Charged and greasy surfaces lie side by side at this site on a bacterial DUF2185 domain-containing protein, where loops rich in aspartate and glutamate border strands bearing hydrophobic side chains. A binder has to cover both, although carboxylates are costly to strip of water.

Target sequence: MIEPWPFLDPRNVAVFTTQSVLENRAPILMVTHDEDDGSWQFLDGTVPKTEDGRIMGLEEIVSKDHSILELADLPEGWMAYRQTPLSPWKRMKHGSSNYEE

Starting nanobody (VHH): QVQLQESGGGLVQAGGSLRLSCAASGNSSLLSKMGWYRQAPGKEREFVAAIWRDGMTVYADSVKGRFTISRDNAKNTVYLQMNSLKPEDTAVYYCASALGRYWGQGTQVTVSS

All structures and changes in binding described here were computed, and none was measured. Residues are numbered sequentially along each chain, not by an antibody scheme. Each step made one mutation in the template, the best nanobody design up to that point.

## Step 1: R101W

R101W in CDR3 weakened predicted binding. The arginine had formed a salt bridge with target D9 and a hydrogen bond to the backbone of target G38. The tryptophan variant could not be placed reliably, and loss of the charge pair was a plausible cause.

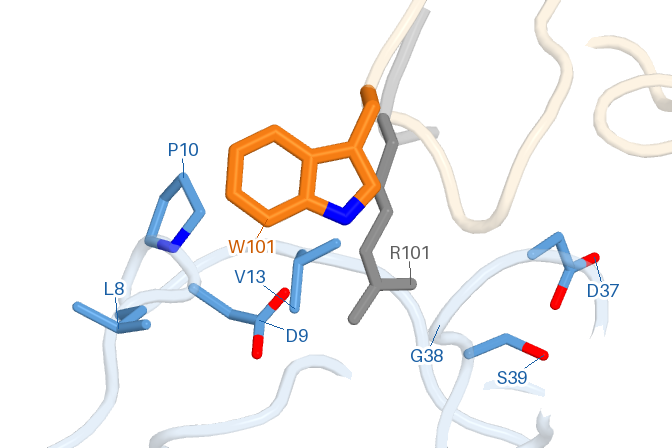
R101W laid onto the earlier pose near target D9 and G38, with the old side chain gray, the new one orange and target residues blue. Each close-up shows one of several predicted models, with close polar atoms joined by dashes; the discussion ignores those that don't recur across predictions.

## Step 2: K33R

K33R in CDR1 was computed to be unfavorable. The lysine had paired with target D34, D36 and D37 and hydrogen-bonded to S39. Arginine kept the charge but gave no dependable pose, suggesting that its broad guanidinium fitted this cluster less well than a compact ammonium group.

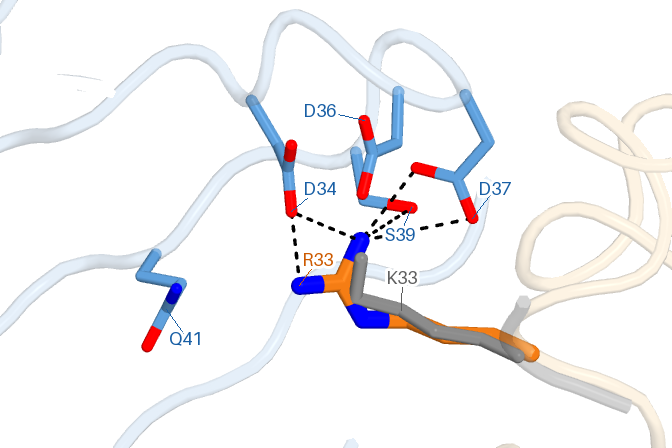
K33R beside target D34, D36, D37 and S39.

## Step 3: V58M

Predicted affinity decreased with V58M in CDR2. Valine had rested against target F16 and R54, whereas the methionine's placement was uncertain. A longer, more flexible chain may have been hard to accommodate there.

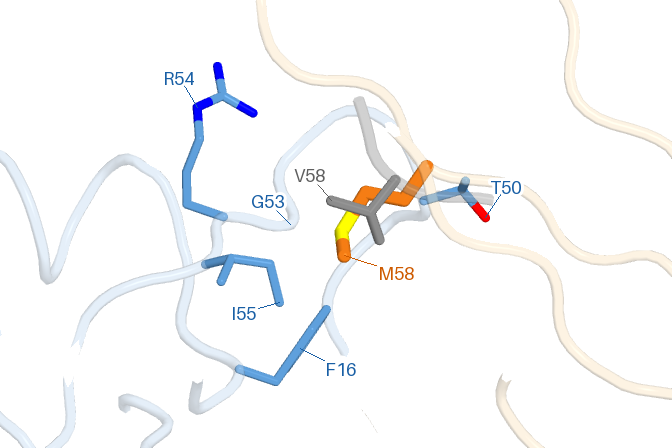
V58M with target F16, G53, R54 and I55.

## Step 4: L99N

L99N in CDR3 was predicted to be deleterious. Leucine had contacted target A14, V15, S39 and I55, with a backbone hydrogen bond to A14. No reliable pose emerged for asparagine, whose polar amide probably suited this largely nonpolar patch poorly.

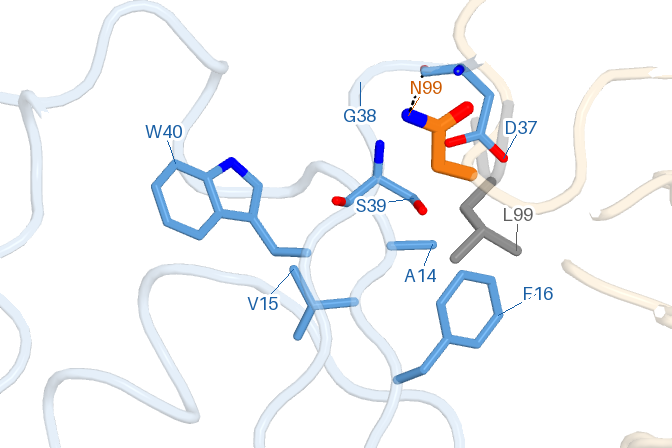
L99N near target A14, V15 and S39.

## Step 5: S29H

S29H in CDR1 was predicted to be neutral and was not adopted. Serine had touched target D36 and hydrogen-bonded to its backbone. Histidine kept only the packing, which suggested that the hydrogen bond contributed little.

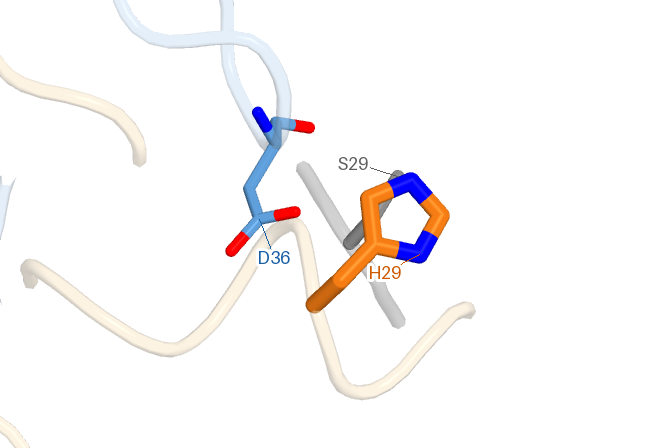
S29H next to target D36.

## Step 6: A98K

With A98K in CDR3, predicted binding was weaker. Alanine had sat against target D37, and the lysine variant had no well-defined pose. Although the nearby acid offered a partner, there may have been too little room for a long side chain.

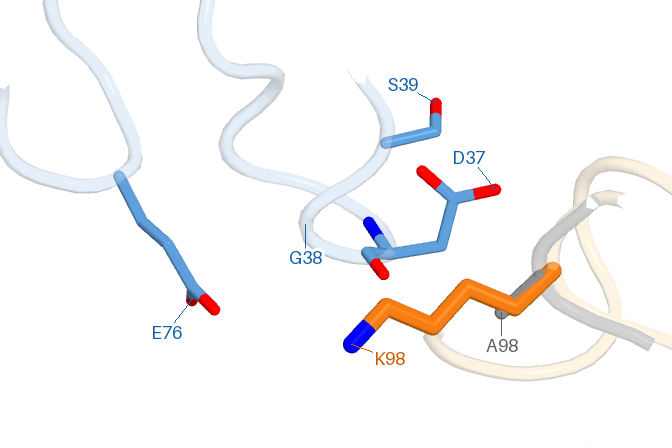
A98K near target D37, G38, S39 and E76.

## Step 7: S29V

S29V lowered predicted affinity. It removed the hydroxyl that had bonded to the target D36 backbone, and its own contacts were unresolved. Since histidine had lost that bond without penalty, valine's branching close to the backbone was the likelier problem.

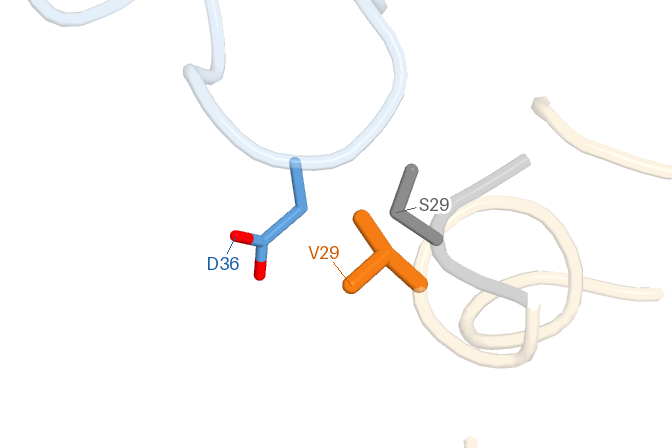
S29V beside target D36.

## Step 8: S29G

S29G strengthened predicted binding and became the template. Glycine only grazed target D36 and D37, and binder K33 lost its salt bridge to D36, so the contacts did not explain the gain. CDR1 may have preferred a conformation that was easy for glycine, tolerable for serine and histidine, and awkward for valine.

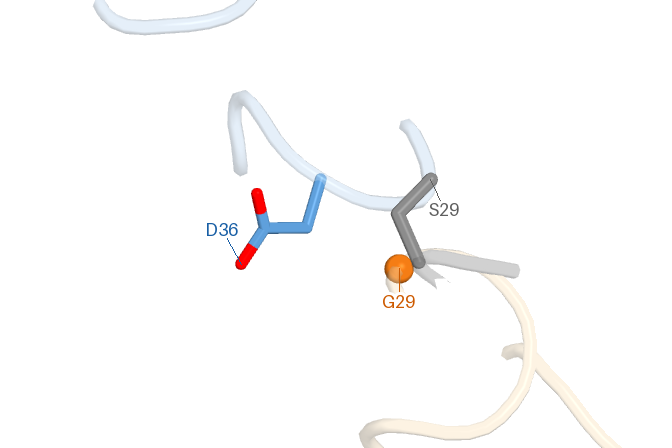
S29G with target D36.

## Step 9: R101Y

Predicted affinity decreased sharply with R101Y. In the template, arginine paired with target D9, touched V13 and bonded to the G38 backbone. Tyrosine, which could not be positioned with confidence, had no positive charge to offer D9.

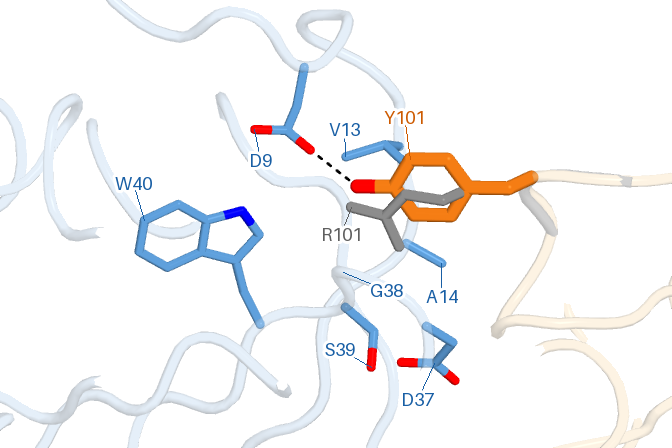
R101Y near target D9, V13 and G38.

## Step 10: W52F

W52F in CDR2 was computed to be favorable, making the template S29G+W52F. Both rings lay against target F16. Elsewhere, binder M56 gained contact with target P48, while binder D61 lost its salt bridge to target R54. The smaller ring may have let CDR2 settle more comfortably around F16.

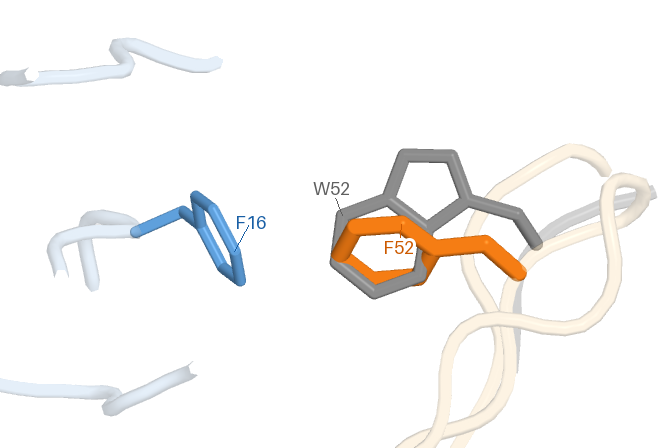
W52F against target F16.

## Step 11: V58H

V58H was predicted to be strongly deleterious. Valine had been nestled among target F16, G53, R54 and I55, and histidine yielded no trustworthy pose. Together with the methionine result, this pointed to a tight space suited to a small nonpolar residue.

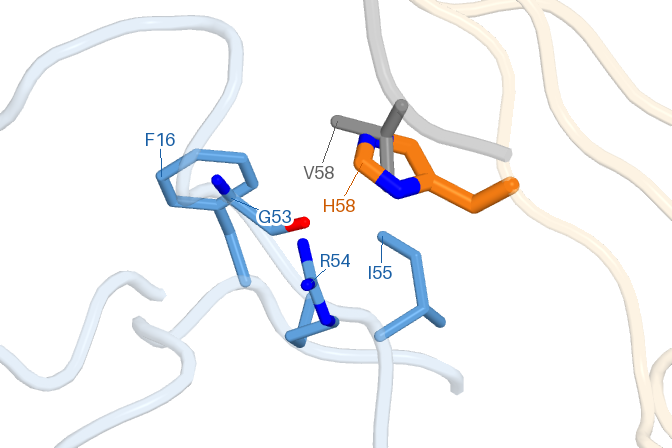
V58H among target F16, G53, R54 and I55.

## Step 12: R101H

R101H made predicted binding much weaker. Arginine had reached target D9, G38 and S39, but the variant's contacts could not be established. Histidine is shorter and mostly uncharged at neutral pH, so it probably could not sustain the salt bridge.

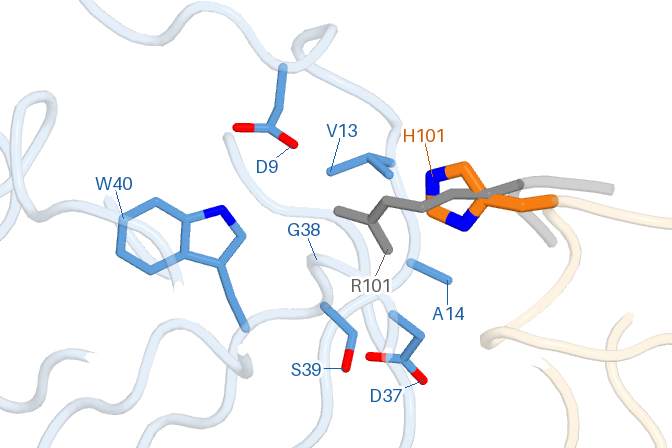
R101H near target D9, G38 and S39.

## Step 13: L30Y

L30Y in CDR1 was computed to be unfavorable. Leucine had touched target D37, and tyrosine extended that contact to D36. The added packing brought no benefit, perhaps because the ring shielded carboxylates from water without bonding to them.

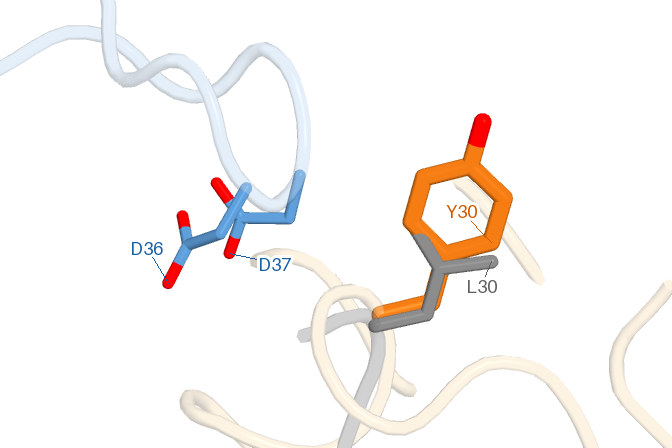
L30Y beside target D36 and D37.

## Step 14: R101K

Predicted affinity was essentially unchanged by R101K, and the template kept arginine. Lysine preserved the salt bridge to target D9 and the bond to the G38 backbone, trading contact with S39 for a bond to the D37 backbone. A long cationic chain therefore seemed to matter more than the guanidinium itself.

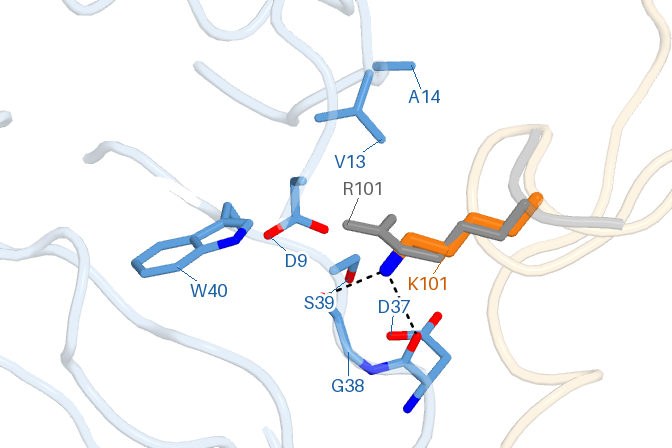
R101K with target D9, D37 and G38.

## Step 15: M56Y

M56Y in CDR2 increased predicted affinity and was carried into the template. Methionine had lain against target F16, P48 and T50. Tyrosine contacted F16 and G53 and hydrogen-bonded to the backbones of K49 and G53, while binder R101 regained contact with target V13. The likely advantage was a ring that maintained nonpolar contact while its hydroxyl engaged the target loop.

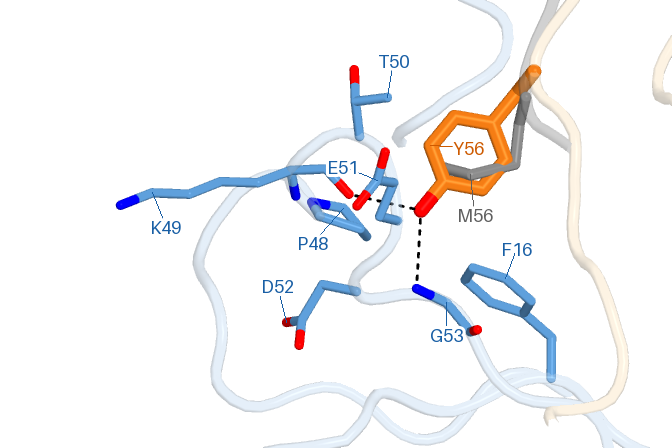
M56Y near target F16, P48, K49, T50 and G53.

## Step 16: R101N

R101N was computed to be highly unfavorable. Arginine had engaged target D9, V13, G38 and S39, whereas asparagine gave no credible pose. Its amide can donate hydrogen bonds, but presumably lacked the necessary reach and charge.

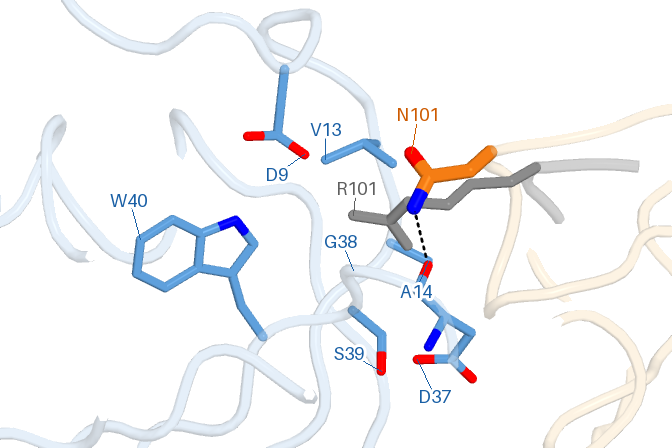
R101N near target D9, V13, G38 and S39.

## Step 17: L99F

Predicted binding was far weaker with L99F. Phenylalanine kept leucine's contacts with target A14, S39 and I55 but exchanged V15 for F16. That modest change hardly accounted for so large a loss, though the rigid ring may have fitted the patch poorly.

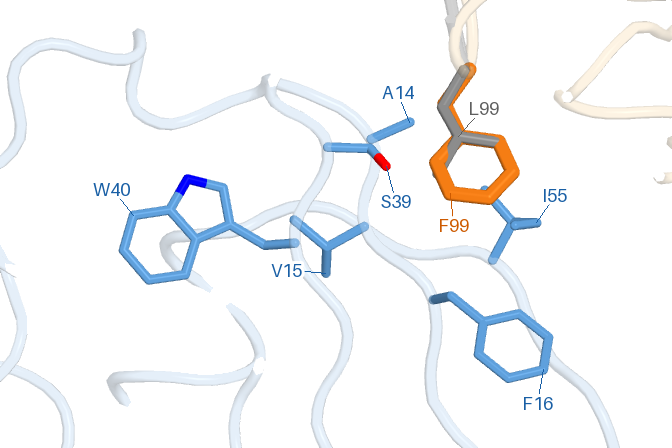
L99F among target A14, V15, F16, S39 and I55.

## Step 18: R101Q

R101Q caused a large decrease in predicted affinity. It removed the charge that had paired with target D9 and left the binding geometry uncertain. Glutamine is longer than asparagine, yet it too fared badly, supporting the inference that polarity could not replace charge.

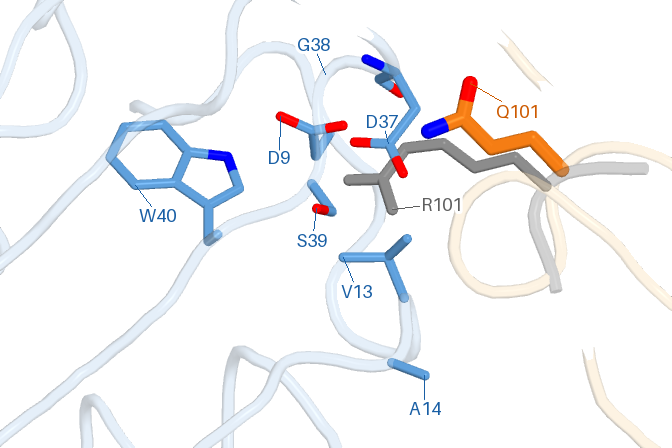
R101Q laid onto the earlier pose near target D9, V13, G38 and S39.

## The resulting design

The best design was S29G+W52F+M56Y. Its predicted binding was far stronger than that of the starting nanobody, although its modelled interface was only moderately certain.

Final sequence: QVQLQESGGGLVQAGGSLRLSCAASGNSGLLSKMGWYRQAPGKEREFVAAIFRDGYTVYADSVKGRFTISRDNAKNTVYLQMNSLKPEDTAVYYCASALGRYWGQGTQVTVSS

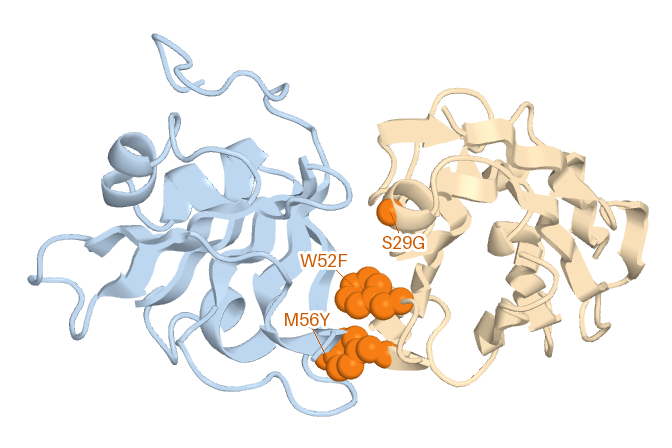
The whole final complex, with the target pale blue, the binder pale orange and the side chains changed by S29G+W52F+M56Y as orange spheres.

## What the target wants

The predictions favored two well-placed cations on the binder. K33 ended up paired with target D34, D37 and E100, and even arginine had been a poorer choice there. Position 101 needed arginine or lysine facing target D9, as every aromatic or amide replacement tried was predicted to be deleterious. Adding charge was not enough in itself, since alanine was preferred to lysine at 98.

Around target F16 and I55, the predictions favored closely fitted hydrophobic groups. Binder F52 was preferred to tryptophan, and Y56 combined packing with hydrogen bonds to the target backbone. Binder V58 and L99 were best left alone, as both the larger nonpolar and the more polar substitutes weakened predicted binding.

Beside target D36 and D37, the predictions favored glycine at binder position 29 and leucine at 30, and argued against valine at the first or tyrosine at the second. Across the site, extra bulk was generally best avoided unless it brought a specific interaction, as Y56 did.